# An antibody against a phosphopantetheinyl transferase: reading the interface step by step

What chemical problem does this site pose? The target is a 4'-phosphopantetheinyl transferase superfamily protein from Limosilactobacillus reuteri, an enzyme family that attaches phosphopantetheine arms to carrier proteins. The site is mostly strand, and it mixes unlike demands. Greasy residues (Tyr11, Leu149, Ile151, Phe167, Ile169, Ile171) lie among basic ones (Arg170, Lys172), with acidic Glu4 and Glu175 in nearby loops. A binder has to cover the greasy parts while matching the charges.

Target: MMRELTIDIIYINTLDNNSFASLDSRKRIKKLQHQLGQYMLSQIPYKKDCSISHSHMCVALASYVNRVGVDIELINKTKKTRIQFLSKSEKQLVNRYGFTRIWTLKEAIAKYHTVGLPRLNAVEIKEINASNVIYFVNKTPRKLQYKFLDIIPSYRLSVVAKKISNFSIRIKQEENLKG

The binder is an antibody Fv, a heavy-chain and a light-chain variable domain, each numbered sequentially from its first residue.

Starting design: VH: QVQLQESGPGLVKPSETLSLTCTVSGGSVSNGFYYWGWIRQPPGKGLEWIGSILSSGKALYNPSLKSRVTISVDTSKNQFSLKMNSMTAADTAVYYCARLLRIIRYTNPPHLELIFDYWGQGTLVTVSS VL: QSALTQPPSVSGAPGQRVAISCTGSSAQIGADNYVHWYQQLPRTAPKLLIYGASDRASGVPDRFSGSQSGTSASLVITGLQPEDEADYFCQSYDSSLAAYVFGTGTKVTVL

Computed backbone of the complex, before any changes:
């Protein structure tokens, strides 16, 4: 197995936006997303670190020999209600990068640090340059490398690690999986 | 299960155009996540990638064949096709269609690796007068 | 145009280990280009065997393994069985040609 960062994305063909209309349907779909995530994890050697995220029709898993964090989200106009939980620096970054990129980056960083996430506000993004994100965790300054990826239409994915050089994205549909 | 089946003539005269069709079942060619491709194998010899296409119509061709090859997709029939002009005896081969899995490589420079994960059974095309 | 180079044939008795080499230029095999492997049983279409240098395709036994170093890759079959008698092809992306290229092929004979 190569030592580089790998991002596997499974797209769930049997779902559409109407599959998320009721609470009962959403609960069943959350179970499916979780089951697919567990299947993907079972295929990864235990010597690699893994981070997993799911949103609507996508399950994403990042695997790496070093620590990694990943988050994927469907772009959603109703997420404007979450903007009020962002810091001033983060709100300025939203103007440049868009809400979903900043949110997924914040979530990916939180996952990298394995911060228990009633404490998402413990992560505060300060600056983003070409390859690095500069942020605070509980007012302690930190730096990671990041990538913004928008490979799946209408989704945004952020991945973070201490170093990201070469990496791969593999995209599959649900029918290629054995439970 | 995705299945692929080649169809077309088994005999083509020199200088004429080969036309092959691949019918996909158990899956959809309109799926934007896979390339759909053509590969050939001369009798007793190795494999040669001819070209590949996305449902959007974006095609990649082997540069050595590009001047005489066209690949197209018909989403309404769930098919994709190969046309190869100016056939010669050197073009006699088994022609395969395939589904191609993409690995997007973020290297310097970035590139696309294609993996031929499902193949049709193949159809022999003989170029003879 | 330039095929990856493989030995024309290798042979082994049942239970033995055989190795198939695949060599190319730095544009064909290197740190940035993975090698993939296909098995072609007699009178059948090729089947994906190994991808990403070392990952086994679904249903492929663990007696098949792949590795890659420098400008070379290797497919190893341990515990050789009669059903492993087939042609084996490596494949990569050739960055100088902007083309997907296959190896010359190796016939594995089970004695």
């Amino acid at each position: 197995m190569m030592r580089e960062l790998t991002i596997d994305i499974i797209y769930i063909n049997t779902l559409d936006n109407n599959s998320f209309a009721s609470l009962d349907s959403r609960k069943r779909i959350k179970k499916l997303q979780h089951q697919l995530g567990q299947y993907m994890l079972s295929q990864i050697p235990y010597k690699k670190d893994c981070s997993i995220s799911h949103s609507h029709m996508c399950v994403a898993l990042a695997s790496y020999v070093n620590r990694v964090g990943v988050d994927i989200e469907l772009i959603n106009k109703t997420k404007k209600t979450r903007i009020q939980f962002l810091s001033k620096s983060e709100k300025q970054l939203v103007n440049r990068y868009g809400f979903t990129r900043i949110w997924t980056l914040k979530e990916a960083i939180a996952k990298y640090h394995t911060v228990g996430l009633p404490r998402l506000n413990a992560v505060e993004i300060k600056e983003i340059n070409a390859s690095n994100v500069i942020y605070f965790v509980n007012k302690t300054p930190r730096k990671l490398q990041y990538k913004f990826l928008d490979i799946i239409p209408s989704y945004r994915l952020s991945v973070v690690a201490k170093k990201i050089s070469n990496f791969s994205i593999r995209i599959k549909q649900e029918e290629n999986l054995k439970g | 299960q995705v299945q692929l089946q080649e169809s077309g003539p088994g005999l083509v005269k020199p200088s004429e155009t080969l036309s092959l069709t691949c019918t996909v079942s158990g899956g959809s060619v309109s799926n934007g996540f896979y390339y759909w491709g053509w590969i050939r194998q001369p009798p007793g010899k190795g494999l040669e990638w001819i070209g590949s296409i996305l449902s959007s119509g974006k095609a990649l061709y082997n540069p050595s064949l590009k001047s005489r090859v066209t690949i197209s997709v018909d989403t309404s029939k769930n098919q994709f096709s190969l046309k190869m002009n100016s056939m010669t005896a050197a073009d006699t081969a088994v022609y395969y269609c395939a589904r191609l899995l993409r690995i997007i490589r973020y290297t310097n420079p970035p590139h696309l690796e294609l993996i031929f994960d499902y193949w049709g059974q193949g159809t022999l095309v003989t170029v003879s007068s | 145009q330039s095929a990856l180079t493989q030995p024309p044939s290798v042979s082994g008795a049942p239970g033995q280990r055989v190795a198939i080499s695949c060599t190319g230029s730095s544009a064909q095999i290197g740190a940035d280009n993975y090698v993939h492997w296909y098995q072609q049983l007699p009178r059948t279409a090729p089947k994906l065997l190994i991808y990403g240098a070392s990952d086994r395709a679904s249903g492929v036994p663990d007696r098949f393994s792949g590795s890659q170093s420098g400008t070379s890759a290797s497919l190893v079959i341990t515990g050789l069985q009669p059903e492993d008698e087939a042609d084996y092809f490596c494949q990569s992306y050739d960055s100088s040609l902007a083309a997907y290229v296959f190896g010359t092929g190796t016939k594995v004979t089970v004695l």

In the starting model, heavy-chain CDR-H3 supplies much of the contact, joined by CDR-H1 and by light-chain CDR-L1 and CDR-L2. Every structure and outcome below is computed; none has been measured in a laboratory. Each step makes one edit to the reference, meaning the best design so far, which at first is the starting design.

## Step 1: heavy-chain Arg105Met

Had heavy-chain Arg105Met in CDR-H3 been chosen, would the binder be predicted to hold the target more firmly?

Result: No, far less firmly by prediction; the reference stays as it is. In the reference, Arg105 forms a salt bridge with the target's Glu4 and a hydrogen bond to its Ser168. With Met, the model finds no trustworthy placement, so no replacement contacts can be read. A likely reason is that Met carries no charge to answer Glu4.

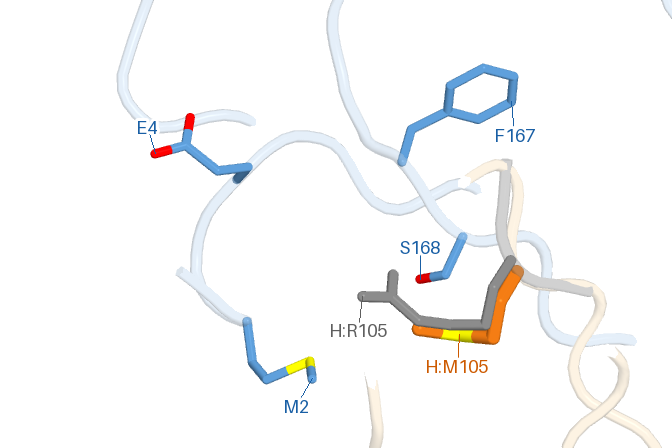
Close-up of heavy-chain Arg105Met with the target's Met2, Glu4, Phe167 and Ser168; the old side chain is gray, the new one orange and the target's residues blue. These views use one predicted model apiece and draw its polar contacts as dashes; the text goes by what most predictions agree on, which may be fewer bonds.

## Step 2: heavy-chain Tyr106Val

Does heavy-chain Tyr106Val, one position further along CDR-H3, sacrifice predicted binding strength?

Result: Yes, the prediction is worse, and the edit is dropped. Tyr106 packs against the target's Phe167 and Ile169, and its backbone pairs with the backbone of Phe167. The Val version has no reliable modelled pose, so the fate of those contacts is unknown. Val is smaller and not aromatic, and probably covers the two greasy residues less well.

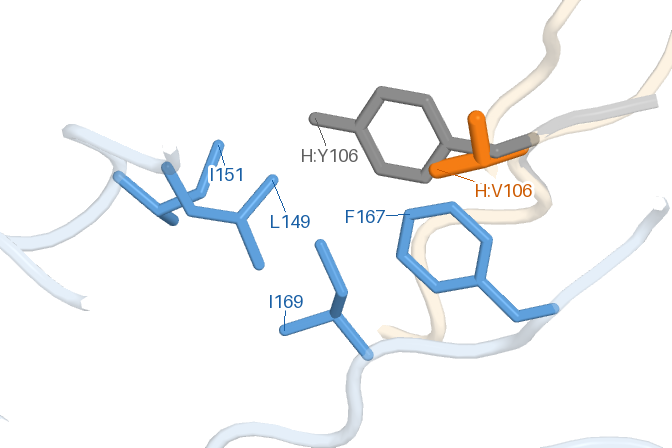
Close-up of heavy-chain Tyr106Val with the target's Leu149, Ile151, Phe167 and Ile169.

## Step 3: heavy-chain Tyr106Ile

Would heavy-chain Tyr106Ile, a slightly larger aliphatic choice at the same position, be considered an affinity-maturing change?

Result: No, it is predicted to erode affinity by a large margin, and the reference is unchanged. The contacts at stake are again the packing on the target's Phe167 and Ile169 and the backbone pairing with Phe167. The model cannot settle on a pose for this variant. Ile is greasy, so greasiness alone does not seem to be enough; the missing aromatic ring is a plausible cause.

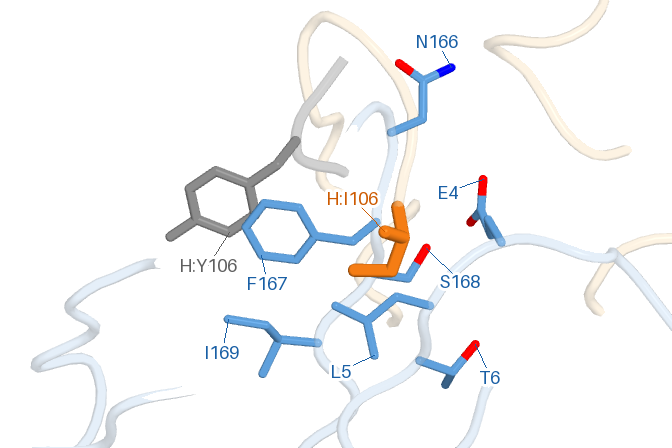
Close-up of heavy-chain Tyr106Ile, laid onto the earlier design's pose, with the target's Glu4, Leu5, Thr6, Asn166, Phe167, Ser168 and Ile169.

## Step 4: heavy-chain Leu101Asp

Does heavy-chain Leu101Asp, near the start of CDR-H3, compromise predicted binding?

Result: Yes, binding is predicted to be compromised, and the edit is not kept. Leu101 packs on the target's Lys172. An acidic residue facing a lysine might look like an improvement on paper, but the Asp variant gives no dependable pose and so no sign of a new salt bridge. Perhaps the short, charged side chain cannot make up for the greasy contact that Leu provides.

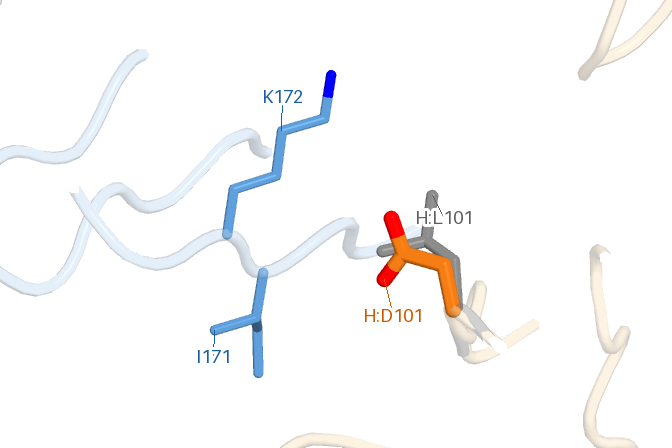
Close-up of heavy-chain Leu101Asp with the target's Ile171 and Lys172.

## Step 5: heavy-chain Phe33Asp

Suppose the need is for a binder at least as good as the reference. Is the heavy-chain Phe33Asp variant, edited in CDR-H1, predicted to clear that bar?

Result: No, it is predicted to fall far short, and the reference stands. Phe33 packs on four of the target's residues: Tyr11, Ile152, Ile171 and Gln173. No believable pose emerges with Asp in its place. The likely problem is polarity, since a small, negatively charged side chain is poorly suited to a mostly greasy patch.

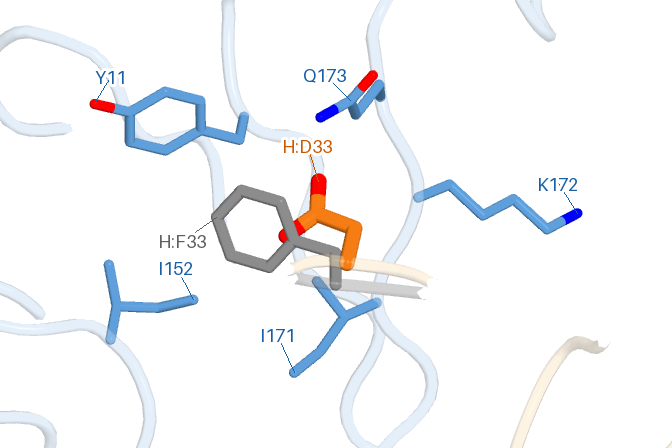
Close-up of heavy-chain Phe33Asp, laid onto the earlier design's pose, with the target's Tyr11, Ile152, Ile171, Lys172 and Gln173.

## Step 6: heavy-chain Ile104Arg

If heavy-chain Ile104Arg in CDR-H3 were adopted, would it be worth keeping for predicted binding?

Result: No, predicted binding declines sharply with it, and it is not carried forward. Ile104 packs on the target's Ile151, while its backbone pairs with the backbone of Ile169. The Arg variant has no pose firm enough to interpret. A long, charged side chain is probably a poor partner for Ile151.

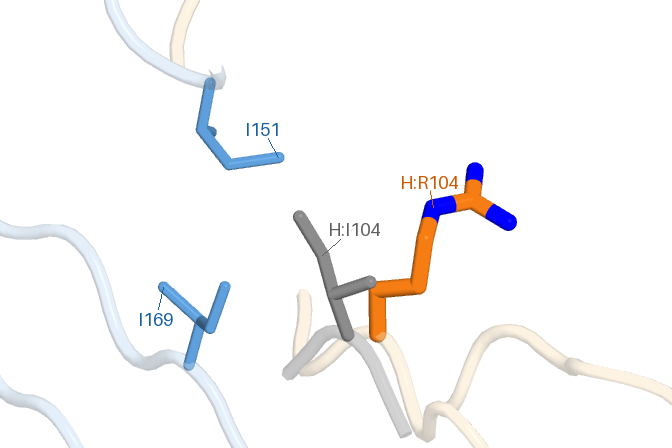
Close-up of heavy-chain Ile104Arg, laid onto the earlier design's pose, with the target's Ile151 and Ile169.

## Step 7: heavy-chain Tyr106Leu

Had heavy-chain Tyr106Leu been chosen, would the model expect a firmer hold on the target?

Result: No, a far weaker one, so the reference keeps its Tyr. The reference contacts are those already met here: packing on the target's Phe167 and Ile169, plus backbone pairing with Phe167. The Leu variant yields no secure pose. Like Val and Ile, Leu is greasy but lacks an aromatic ring, which fits the same tentative explanation.

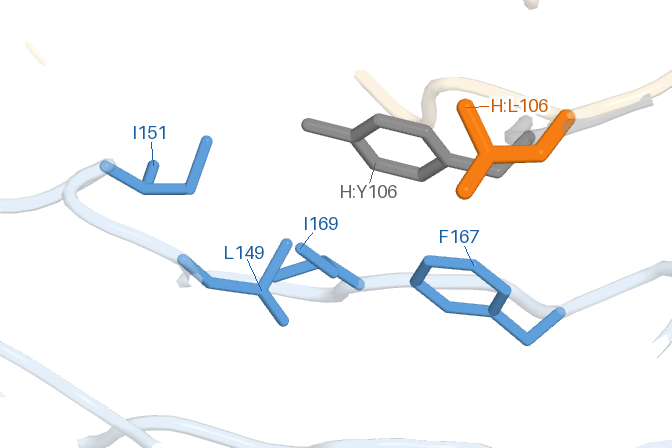
Close-up of heavy-chain Tyr106Leu, laid onto the earlier design's pose, with the target's Leu149, Ile151, Phe167 and Ile169.

## Step 8: heavy-chain Tyr106Glu

Does heavy-chain Tyr106Glu sacrifice predicted binding strength?

Result: Yes, a great deal of it by prediction, and the edit is discarded. Where Tyr106 lies against the target's Phe167 and Ile169, this variant would present a negative charge, and its pose cannot be modelled with confidence. Glu lacks the ring and adds a charge that two greasy neighbors are unlikely to welcome.

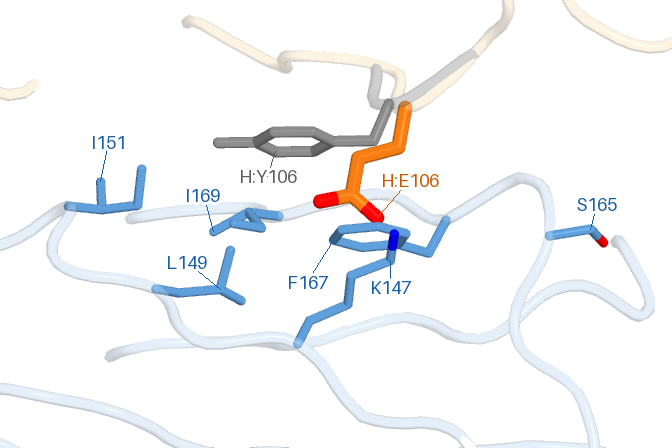
Close-up of heavy-chain Tyr106Glu, laid onto the earlier design's pose, with the target's Lys147, Leu149, Ile151, Ser165, Phe167 and Ile169.

## Step 9: heavy-chain Arg105Val

Would heavy-chain Arg105Val be considered an affinity-maturing change?

Result: No, it is predicted to erode affinity severely, and the reference is untouched. Arg105 is the residue that bridges to the target's Glu4 and hydrogen-bonds to Ser168. The Val variant has no clear modelled placement. As with Met, the positive charge is gone, and Glu4 probably loses its partner.

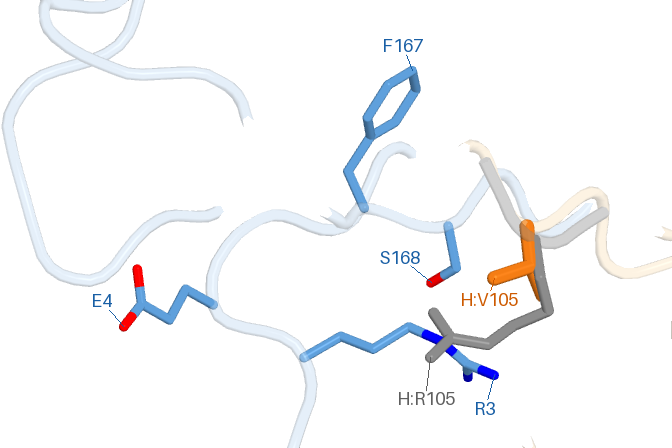
Close-up of heavy-chain Arg105Val with the target's Arg3, Glu4, Phe167 and Ser168.

## Step 10: heavy-chain Tyr106Lys

Does heavy-chain Tyr106Lys compromise predicted binding?

Result: Yes, badly, according to the model, and the edit goes no further. Tyr106's packing on the target's Phe167 and Ile169 is again what is at risk, and again the variant has no pose to rely on. Lys is long but charged and not aromatic, so length alone probably cannot replace the tyrosine ring.

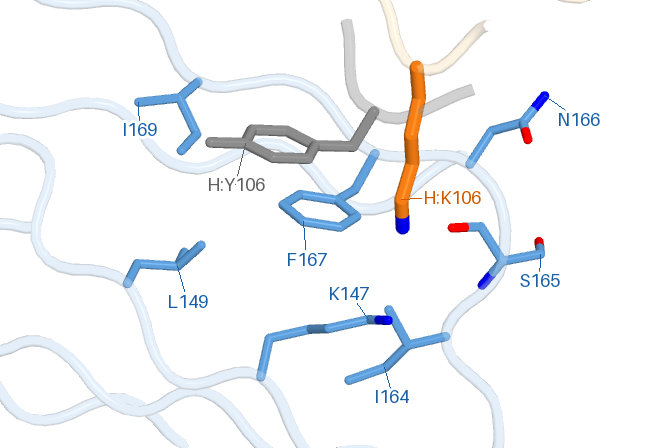
Close-up of heavy-chain Tyr106Lys, laid onto the earlier design's pose, with the target's Lys147, Leu149, Ile164, Ser165, Asn166, Phe167 and Ile169.

## Step 11: heavy-chain Arg102Gln

Again the need is for a binder at least as good as the reference. Is the heavy-chain Arg102Gln variant, edited in CDR-H3, predicted to clear that bar?

Result: Yes, and it is predicted to surpass it, so Arg102Gln is carried forward in the new reference. Both Arg and Gln only graze the target's Ile169, Arg170 and Ile171. Elsewhere, light-chain Tyr51 gains a hydrogen bond to the target's Lys172, while heavy-chain Ile104 loses its packing on Ile151 and light-chain Tyr34 its packing on Met2. One possible reason for the gain is that removing a positive charge eases repulsion near the target's basic Arg170 and Lys172.

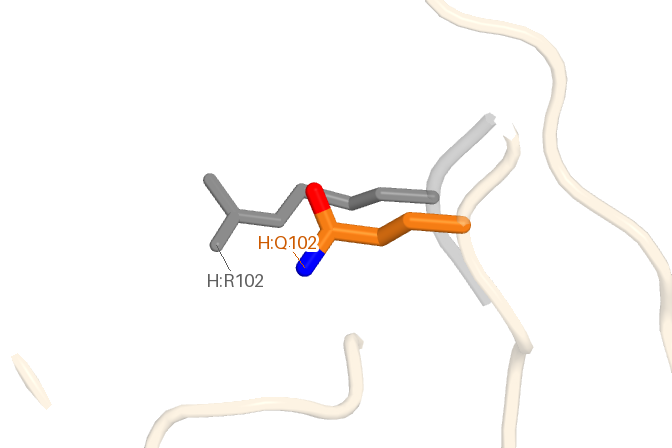
Close-up of heavy-chain Arg102Gln, with no target residue close enough to be drawn.

## Step 12: heavy-chain Phe116Ile

If heavy-chain Phe116Ile, near the end of CDR-H3, were adopted, would it be worth keeping for predicted binding?

Result: Yes, predicted binding improves with it, and the reference now carries Arg102Gln/Phe116Ile. Neither Phe116 nor its replacement makes a lasting contact with the target. The one recorded gain is at heavy-chain Tyr106, which now also packs on the target's Leu149. Any influence of position 116 is therefore indirect, and the contacts do not show how it works.

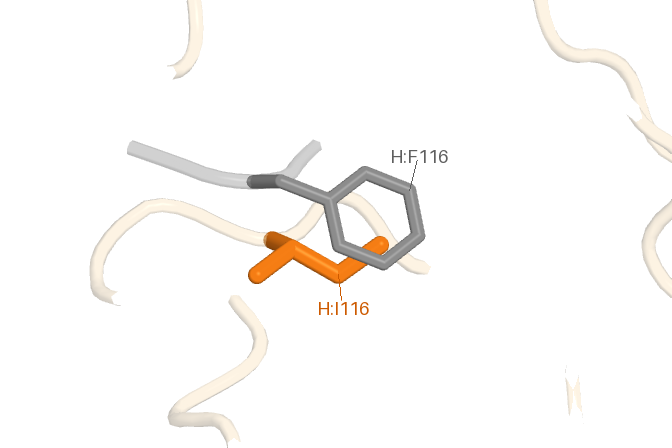
Close-up of heavy-chain Phe116Ile, with no target residue close enough to be drawn.

## Step 13: light-chain Gly52Arg

Had light-chain Gly52Arg in CDR-L2 been chosen, would the binder be expected to grip the target more firmly?

Result: No, far less firmly by prediction, and the reference keeps Gly52. Gly52 has no lasting contact with the target, whereas the new Arg forms a salt bridge with Glu4 and a hydrogen bond to Ser168. Those look like gains, so the contacts do not explain the large decline. They do show that an added salt bridge is no guarantee of a better prediction.

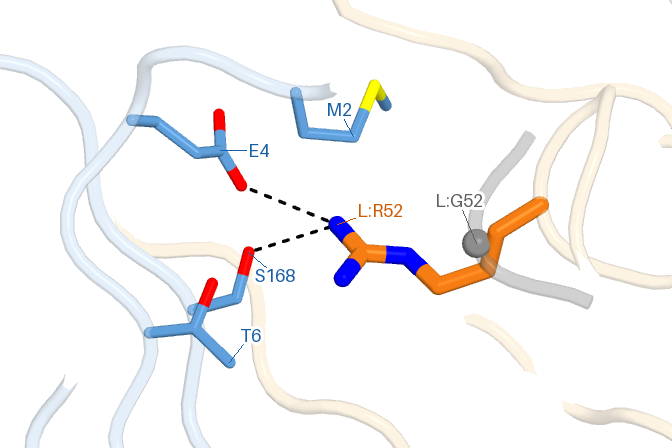
Close-up of light-chain Gly52Arg with the target's Met2, Glu4, Thr6 and Ser168.

## Step 14: heavy-chain Arg105Pro

Does heavy-chain Arg105Pro sacrifice predicted binding strength?

Result: Yes, heavily by prediction, and Arg105 remains in the reference. The salt bridge with the target's Glu4 and the hydrogen bond to Ser168 are what Arg contributes here. The Pro variant leaves the model without a pose worth reading. Pro is uncharged, as Met and Val are, so the loss of a partner for Glu4 is again the simplest inference.

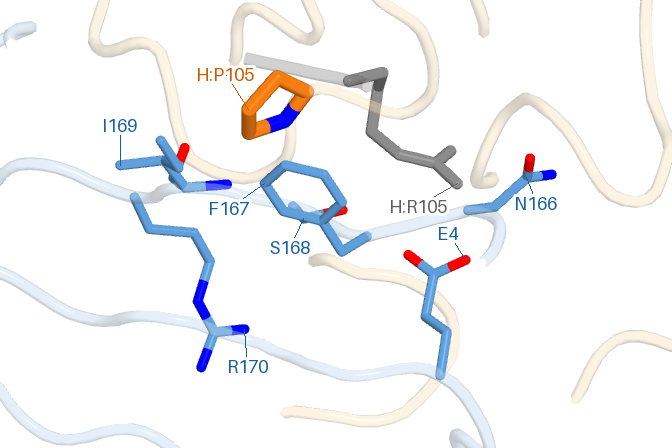
Close-up of heavy-chain Arg105Pro, laid onto the earlier design's pose, with the target's Glu4, Asn166, Phe167, Ser168, Ile169 and Arg170.

## Step 15: heavy-chain Arg105Ile

Would heavy-chain Arg105Ile be considered an affinity-maturing change?

Result: No, the model expects it to erode affinity greatly, and it is set aside. The same pair of contacts, to the target's Glu4 and Ser168, is at stake, and no solid pose shows what would follow them. Ile offers grease where an acidic residue probably calls for positive charge.

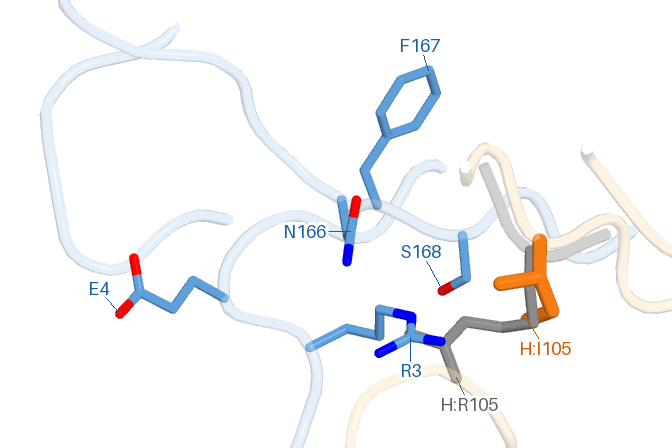
Close-up of heavy-chain Arg105Ile with the target's Arg3, Glu4, Asn166, Phe167 and Ser168.

## Step 16: heavy-chain Asn31Gly

Does heavy-chain Asn31Gly in CDR-H1 compromise predicted binding?

Result: It doesn't; the model expects it to strengthen binding, and the edit joins the reference. Asn31 packs on the target's Gln173 and hydrogen-bonds to it, while Gly31 only brushes Asn13 and Gln173. Nearby, heavy-chain Phe33 adds packing on Pro153 and Gln173, and its backbone forms a hydrogen bond to Gln173. Heavy-chain Arg99 loses its salt bridge with Glu175. Perhaps the smaller residue gives Phe33 room to settle closer, which would outweigh the polar contacts lost.

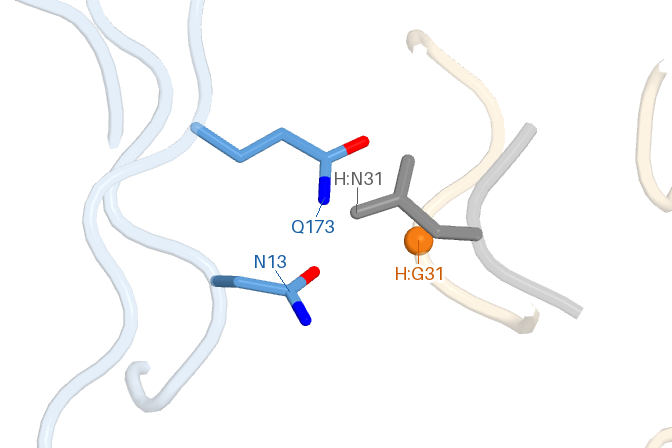
Close-up of heavy-chain Asn31Gly with the target's Asn13 and Gln173.

## Step 17: heavy-chain Arg105Leu

Is the heavy-chain Arg105Leu variant predicted to be at least as good as the reference?

Result: No, it is predicted to fall far short, and the reference is kept. This time the pose can be read: Leu105 packs on the target's Ser168, but the salt bridge with Glu4 is gone. Light-chain Tyr34 gains packing on Arg3 and loses its hydrogen bond to Glu4, and the backbone hydrogen bond from heavy-chain Phe33 to Gln173 disappears too. The uncharged Leu probably cannot satisfy Glu4.

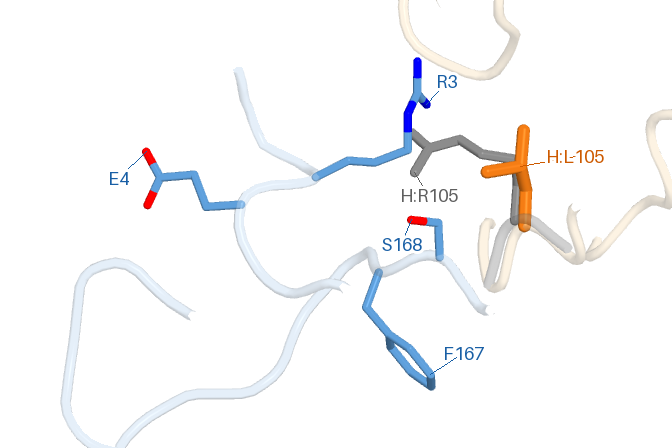
Close-up of heavy-chain Arg105Leu with the target's Arg3, Glu4, Phe167 and Ser168.

## Which design comes out best?

The best design is the starting antibody with heavy-chain Asn31Gly/Arg102Gln/Phe116Ile. Its predicted binding is far better than that of the start, and its modelled interface is confident.

Final design: VH: QVQLQESGPGLVKPSETLSLTCTVSGGSVSGGFYYWGWIRQPPGKGLEWIGSILSSGKALYNPSLKSRVTISVDTSKNQFSLKMNSMTAADTAVYYCARLLQIIRYTNPPHLELIIDYWGQGTLVTVSS VL: QSALTQPPSVSGAPGQRVAISCTGSSAQIGADNYVHWYQQLPRTAPKLLIYGASDRASGVPDRFSGSQSGTSASLVITGLQPEDEADYFCQSYDSSLAAYVFGTGTKVTVL

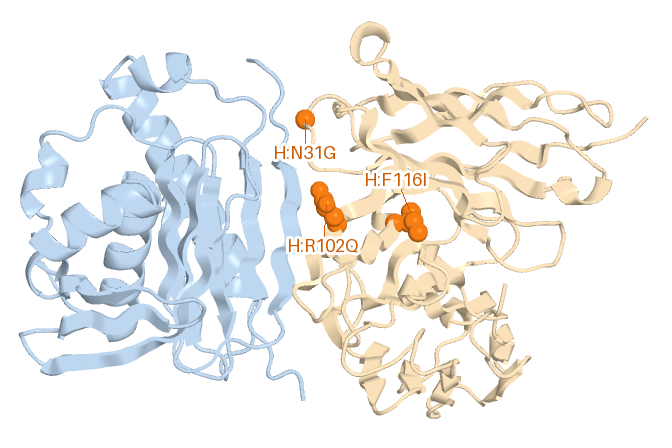
The whole final complex, with the target in pale blue, the binder in pale orange and the side chains that differ from the start as orange spheres.

## What does this target want from a binder?

The predictions favor a positive charge at heavy-chain position 105, facing the target's Glu4 and Ser168. Met, Val, Pro, Ile and Leu are all uncharged there, and all are predicted to be far worse. Lys is untested.

They favor Tyr at heavy-chain position 106, against Phe167, Ile169 and, in the final model, Leu149. Aliphatic and charged replacements all lose ground. An aromatic ring seems to be what matters, though neither Phe nor Trp has been tried.

Greasy side chains also suit heavy-chain positions 33, 101 and 104. Each rests on a single test with a charged replacement, so the predictions advise against Asp at 33 and 101 and Arg at 104, and say little about other choices.

Positions with little or no direct contact still matter. Gln is favored over Arg at heavy-chain 102, close to the target's basic residues, and Ile over Phe at 116, for reasons the contacts leave open. At 31, Gly is favored over Asn even though a hydrogen bond is lost, so a contact is worth judging by what it costs its neighbors.

On the light chain, Arg at position 52 is best avoided, despite the attractive contacts it makes. Asp32, Tyr34 and Asp55 touch Asn166, Glu4 and Arg170 in the final model, but no edit tests them, so their importance remains an assumption.